Researcher: A phenylalanine on a strand marks this site on a SET domain-containing protein from Nitrososphaerota.

The target sequence is: MLNPKIDKRNISKINRYGLFAREIILKGELIWSTTENRIKKISLTEFEKLSAEDKQIWIDHCYQIDDYFQMDVDDTRFMNHSCSPNTVDFPVDDPTMIVAMRDIQKDEEITWNYLPFMNPYQEFPCNCGHENCVGVVKKNATIKRTI

The starting minibinder is: QLSEEEALEAIAKHSAAIYLKFKDKKSLKKLKEEVKKAKKNGSNSPIMKKIEKLTDELKKLKKALKKINFKDKVFKKFKKKTLKFFEEVLKILQ

In silico complex, binder last:
């Protein structure tokens, strides 16, 4: 369930599409939450039994939590990665909720850190533009800290 | 009676500042050091009063969250993990 203050636009500086604030979103506001009925889950064992076509659909859209893959059924999939995001998972290392880390201004892009939840088959160049950028978004990549 | 989503949003909003401040182990370690120093300086110090206010706020949030009986399995997981986080911070403060 994506916050109704957020819409999809084709003007992202990170990718072709991104999620943007239609109005100010205050620090701590819920950006996204899910329900059991708004997600698809598959075990890693069940994933291996899929056809090549179905595996590719999962690889393109899923994130990994522990020993399973999970996929959202809403526009949350257009939320881009940033190495310095304006949102964070709440509670830590659990993608069931995402909250604003700070006030997010009208027309600002909504971004999240994918790295804790990357599936092992996906990697792509990072276009977030921040100084601490990992360069490539992939499983086990570590965000560089500025000293 | 609030919907489960409304209850979730209320808890997230009221606890987000605490979560954002203490969500990682480095921040928790710094809090431990601050609490130790504050206790050495006595119970009437300005820092000790801030610790007591934070403790009271967390106890209220914990009690409120415990009373909510979520039906959705995802919201049940959120409740369990968020209570665990509140307990972790409270252990440091007390």
């Amino acid at each position: 369930m994506l916050n109704p203050k957020i819409d999809k636009r084709n003007i992202s500086k990170i990718n072709r599409y991104g999620l943007f604030a239609r109005e100010i979103i205050l620090k701590g506001e819920l950006i996204w939450s899910t329900t059991e009925n708004r997600i698809k889950k598959i075990s890693l064992t069940e994933f291996e039994k899929l056809s090549a076509e179905d595996k590719q659909i999962w690889i393109d859209h899923c994130y990994q939590i522990d020993d399973y893959f999970q996929m959202d059924v809403d526009d949350t999939r257009f939320m881009n990665h940033s190495c310095s995001p304006n949102t964070v998972d709440f509670p830590v290392d659990d993608p069931t909720m995402i909250v604003a880390m700070r006030d997010i201004q009208k027309d600002e892009e909504i971004t999240w850190n994918y790295l804790p939840f990357m599936n092992p088959y996906q990697e792509f160049p990072c276009n977030c533009g921040h100084e601490n950028c990992v360069g490539v978004v992939k499983k086990n990549a570590t965000i560089k800290r500025t000293i | 009676q609030l919907s489960e989503e409304e209850a979730l949003e209320a808890i997230a909003k009221h606890s987000a500042a605490i979560y954002l401040k203490f969500k990682d182990k480095k921040s928790l370690k710094k809090l431990k050091e601050e609490v130790k120093k504050a206790k050495k300086n006595g119970s009437n110090s300005p820092i000790m009063k801030k610790i007591e206010k934070l403790t009271d706020e967390l106890k209220k949030l914990k009690k409120a969250l415990k009373k909510i009986n979520f039906k959705d399995k995802v919201f049940k997981k959120f409740k369990k993990k968020t209570l665990k986080f509140f307990e972790e911070v409270l252990k440091i403060l007390q």

How do they meet?

Modeller: Binder helices 1 and 4 both reach that residue, target Phe90, through Ser15, Tyr19 and Phe78. Every structure here, like every gain, loss or neutral effect, is computed rather than measured. Each trial makes substitutions in the template, the best binder so far.

Researcher: Which direction does predicted binding move with K23Y?

Modeller: Upward. Lys23 on helix 1 has no stable partner, whereas tyrosine rests against target Val88 and Val92, probably covering nonpolar surface with its ring. K23Y enters the template.

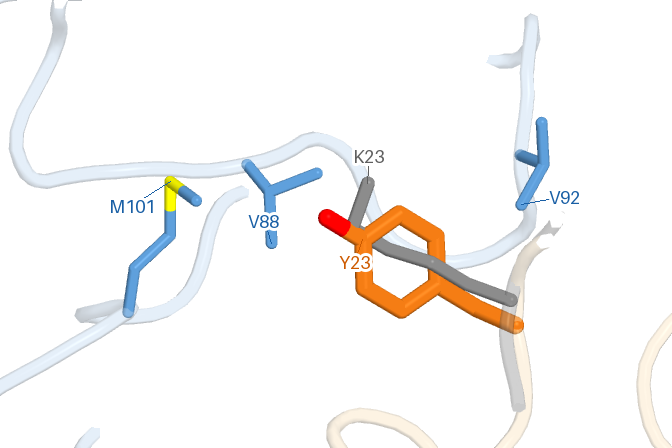
K23Y, with the old side chain gray, the new one orange, and target Val88, Val92 and Met101 blue. Throughout, dashed lines are the polar contacts of just the one model drawn; only those that persist from model to model count as bonds in the text.

Researcher: Do A12V and L20A weaken the modelled interaction?

Modeller: Yes, greatly. On helix 1, position 12 trades target Met97 for Leu30, while the shortened residue 20 only grazes target Lys27. Binder Tyr23 also loses target Val92. This pair cannot apportion the blame.

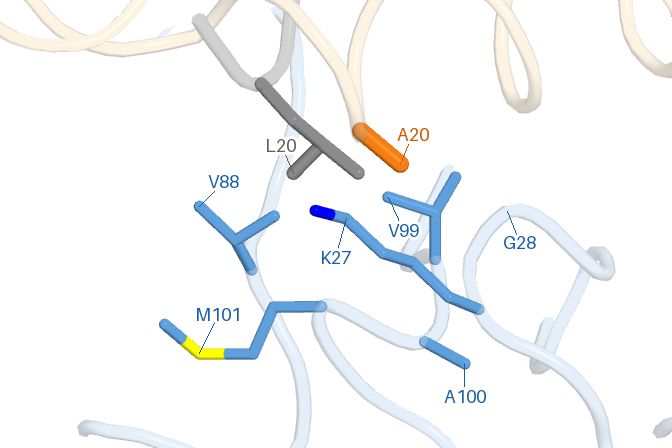
L20A beside target Lys27, Gly28 and Met101.

Researcher: Rank E9M with F78L against the template.

Modeller: The template is predicted to bind more strongly. Position 9 on helix 1 still meets target Leu30, and position 78 on helix 4 keeps target Phe90, Pro91, Thr96 and Met97. Leucine may fill that space less well than a ring, though E9M could be responsible.

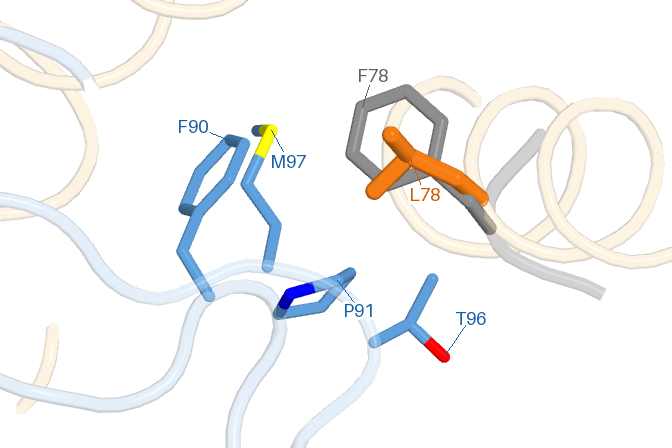
F78L among target Phe90, Pro91, Thr96 and Met97.

Researcher: Is V74R bad news?

Modeller: No, the prediction is neutral. Val74 on helix 4 touches target Thr34, Thr35, Glu36 and Thr96. Arginine exchanges Thr35 and Glu36 for Ile39 and a hydrogen bond to Gln70, while binder Lys73 loses its salt bridge to target Glu36. Gains and losses may cancel, and valine stays.

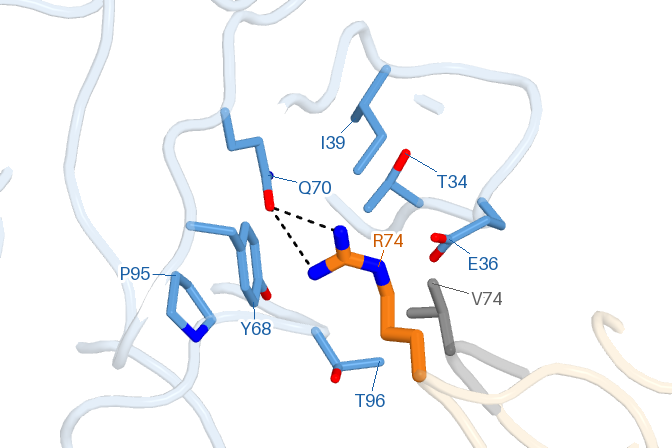
V74R near target Thr34, Ile39, Gln70 and Thr96.

Researcher: Might V74T make a weaker binder?

Modeller: Not weaker, just about equivalent in the prediction. Of valine's target partners, threonine keeps only Thr96, but adds a backbone hydrogen bond to it, which may compensate. The template stands.

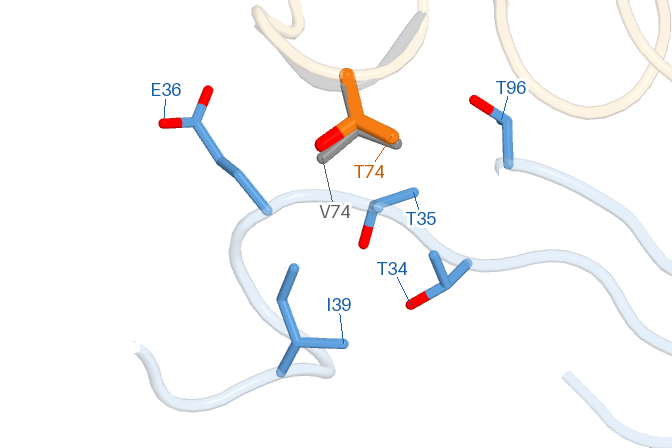
V74T near target Thr34, Thr35 and Thr96.

Researcher: Which way does computed binding move with K21E and F75Y?

Modeller: Upward, and both are carried forward. Position 21 on helix 1 has no lasting target contact either way, and both rings at 75 on helix 4 lie against target Thr35. The contacts don't explain the gain, and neither substitution can claim it alone.

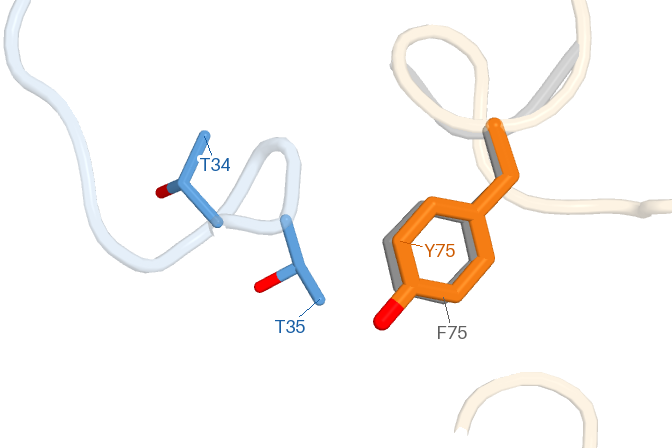
F75Y beside target Thr34 and Thr35.

Researcher: Do F78M and K81R weaken the predicted interaction?

Modeller: Yes, they do. Methionine keeps target Met97 but loses Phe90 and Pro91. Nearby on helix 4, arginine retains lysine's contact with target Pro91 and salt bridge to Asp94, adding a hydrogen bond to the Val92 backbone. Losing the ring seems the likelier cause.

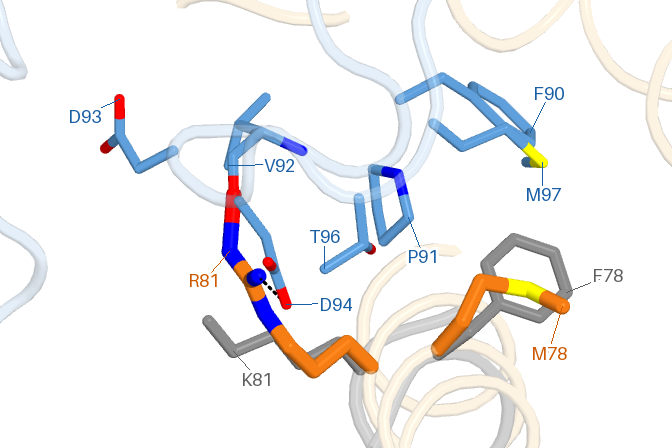
F78M and K81R with target Phe90, Pro91, Asp94 and Met97.

Researcher: Which ranks higher, Y75L with T82L or the template?

Modeller: The template is expected to bind more strongly. Leu75 still touches target Thr35, and Leu82 on helix 4 leans on target Phe90, which threonine only brushes. However, binder Lys77 loses its salt bridge to target Asp94. Extra nonpolar contact need not bring a net gain.

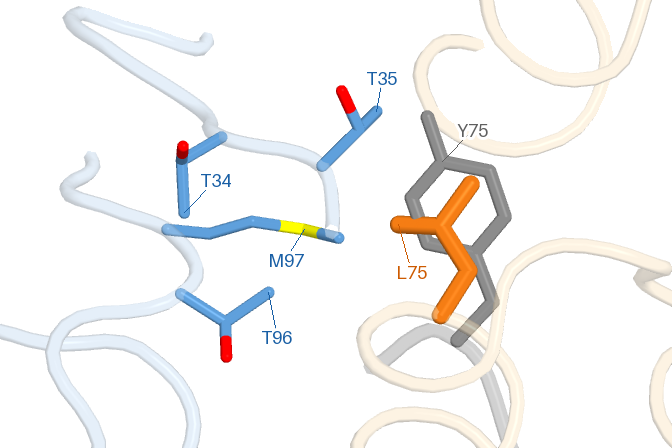
Y75L near target Thr34, Thr35 and Thr96.

Researcher: Are D72N and K81L bad news?

Modeller: No, predicted binding holds about level. In a binder loop, Asp72 touches target Thr35 and hydrogen-bonds to the Glu36 backbone, close to that residue's like charge. Asparagine gives up those contacts along with the repulsion. Leu81 loses the salt bridge to target Asp94, while binder Lys77 gains one to target Asp66. These shifts may balance, and neither substitution is kept.

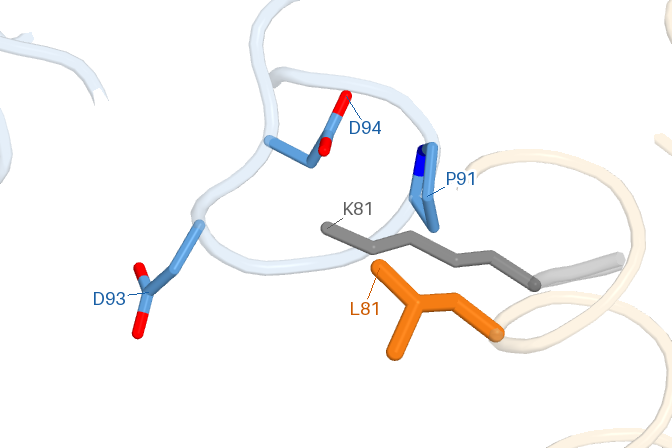
K81L beside target Pro91, Asp93 and Asp94.

Researcher: Would L8T with L20Q make a weaker binder?

Modeller: Yes, far weaker by prediction. These helix 1 leucines contact target Met97 and Lys27 respectively. With both polar, the binder cannot be placed reliably, so lost nonpolar packing is only a possible explanation.

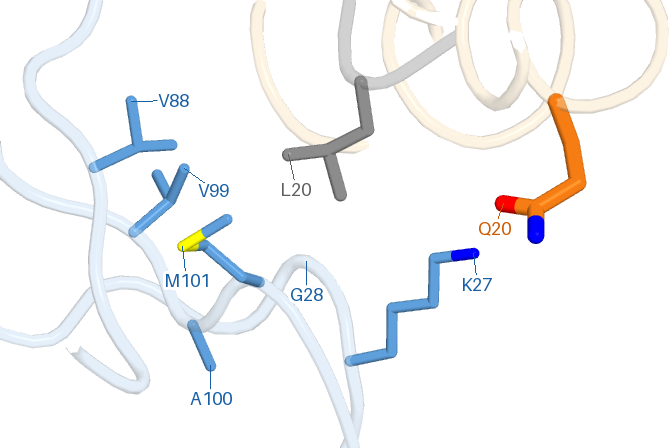
L20Q laid onto the template's pose, near target Lys27, Gly28 and Met101.

Researcher: Where does predicted binding go with K73G and Y75F?

Modeller: Nowhere; it stays roughly flat, and the template remains. On helix 4, Gly73 replaces lysine's packing against target Glu36 with a backbone hydrogen bond. Phe75 keeps target Thr35, suggesting that the tyrosine hydroxyl is dispensable, at least alongside Gly73.

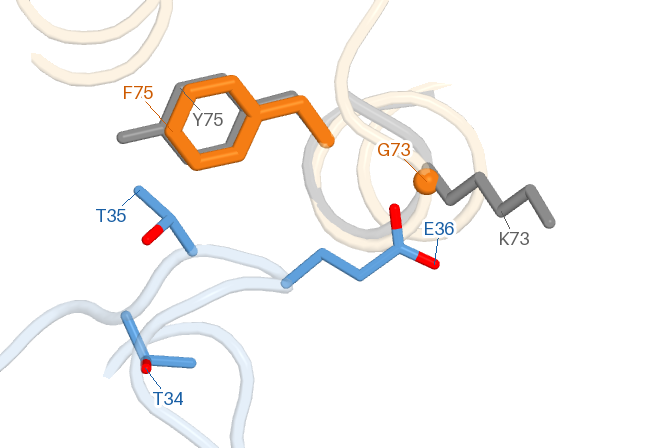
K73G and Y75F with target Thr34, Thr35 and Glu36.

Researcher: Do L20W and Y23I weaken the modelled interaction?

Modeller: Yes, severely. In the template, Leu20 meets target Lys27 and Tyr23 covers target Val88 and Val92. The variant has no trustworthy placement. Tryptophan's bulk or the missing tyrosine ring could be at fault.

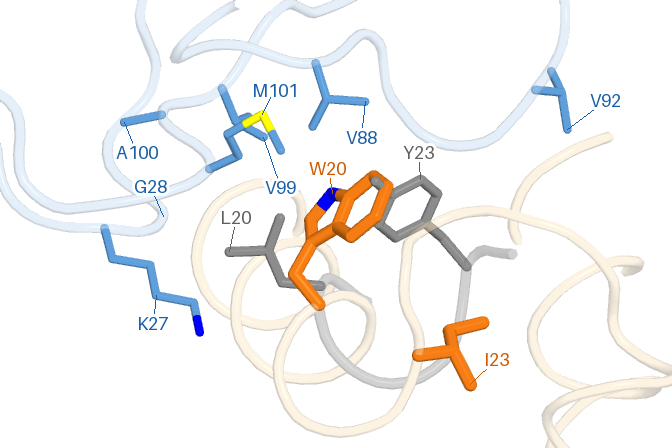
L20W and Y23I with target Lys27, Val88 and Val92.

Researcher: Rank L20A alone against the template.

Modeller: The template is predicted to bind far more strongly. Alanine still reaches target Lys27, and new contacts appear, including a salt bridge from binder Glu21 to that lysine. The contacts don't explain the drop, though leucine's larger surface may matter in this pose.

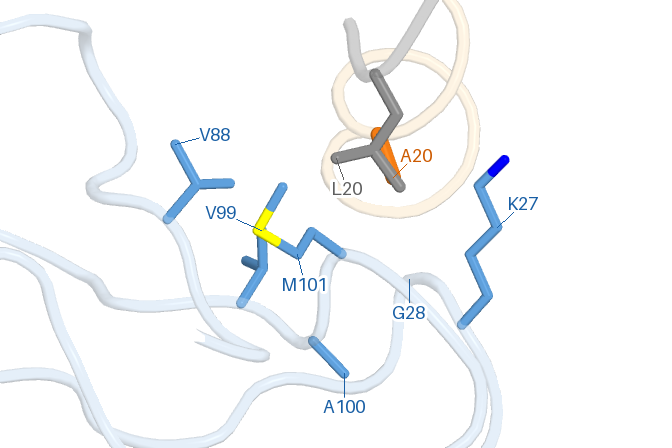
L20A near target Lys27, Val99 and Met101.

Researcher: Is L20A with V74K bad news?

Modeller: No, good news: predicted binding rises greatly, and both enter the template. Ala20 keeps target Lys27. Lys74 retains target Thr34 and Thr96 but leaves Thr35 and Glu36, gaining a salt bridge to Asp94 and a hydrogen bond to the Pro95 backbone. The binder shifts, moving its Leu8 from target Met97 to Thr35 and Thr96.

Only V74K separates this from the preceding variant, so lysine makes the difference when Ala20 is present. It may anchor a pose that suits the small alanine. Its effect alongside Leu20 is untested.

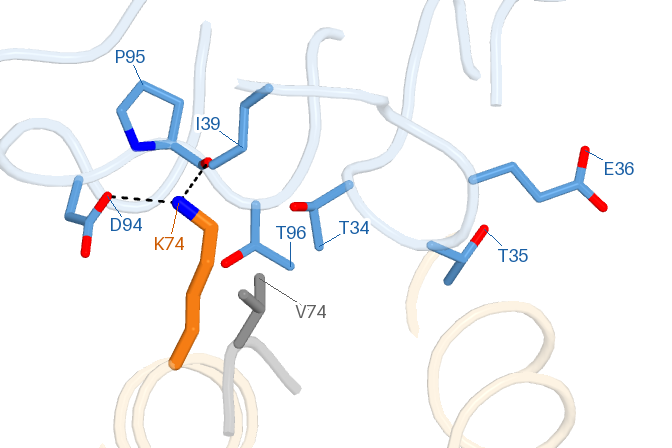
V74K with target Thr34, Asp94, Pro95 and Thr96.

Researcher: Might L8E with A20E make a weaker binder?

Modeller: Yes, much weaker in the prediction. Leu8 rests on target Thr35 and Thr96, and Ala20 on target Lys27, but the variant finds no dependable pose. Burying charge at either spot may be costly, even near a lysine.

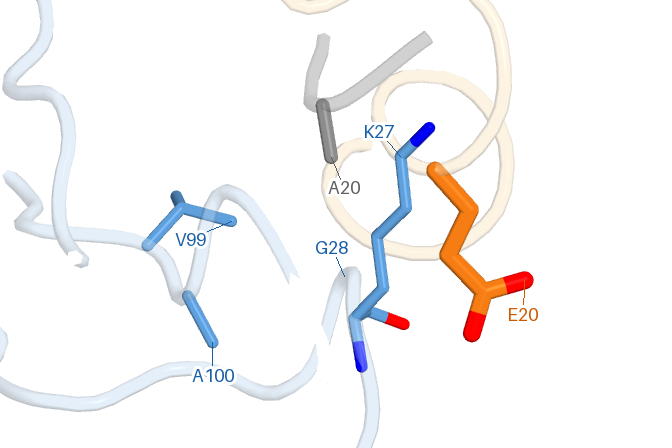
A20E laid onto the template's pose, near target Lys27, Gly28 and Val99.

Researcher: Which design is best overall?

Modeller: The one carrying L20A, K21E, K23Y, V74K and F75Y. It is predicted to bind far better than the start, with a confidently modelled interface.

Its sequence is: QLSEEEALEAIAKHSAAIYAEFYDKKSLKKLKEEVKKAKKNGSNSPIMKKIEKLTDELKKLKKALKKINFKDKKYKKFKKKTLKFFEEVLKILQ

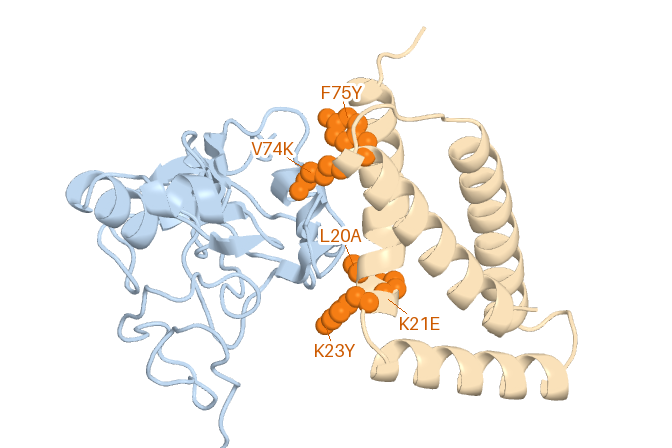
The final complex, with the target pale blue, the binder pale orange and side chains that differ from the start as orange spheres.

Researcher: What does this target want from a binder?

Modeller: The predictions favor aromatic rings over its nonpolar strand residues: binder Tyr19 and Phe78 on target Phe90 and Met97, and binder Tyr23 on target Val88 and Met101. Tyr19, never varied, also hydrogen-bonds to the backbone of target Asp89. Around these sit complementary charges, with binder Lys74 pairing with target Asp94, binder Lys77 and Lys81 with target Asp93, and binder Glu21 with target Lys27.

They also favor leucine at binder position 8, a ring at 75, and a nonpolar residue at 20 chosen together with 74, since alanine fares well with Lys74 and poorly with Val74. They disfavor making both 8 and 20 polar, pairing Trp20 with Ile23, and removing the ring at 75 or 78, although each of those warnings rests on paired substitutions.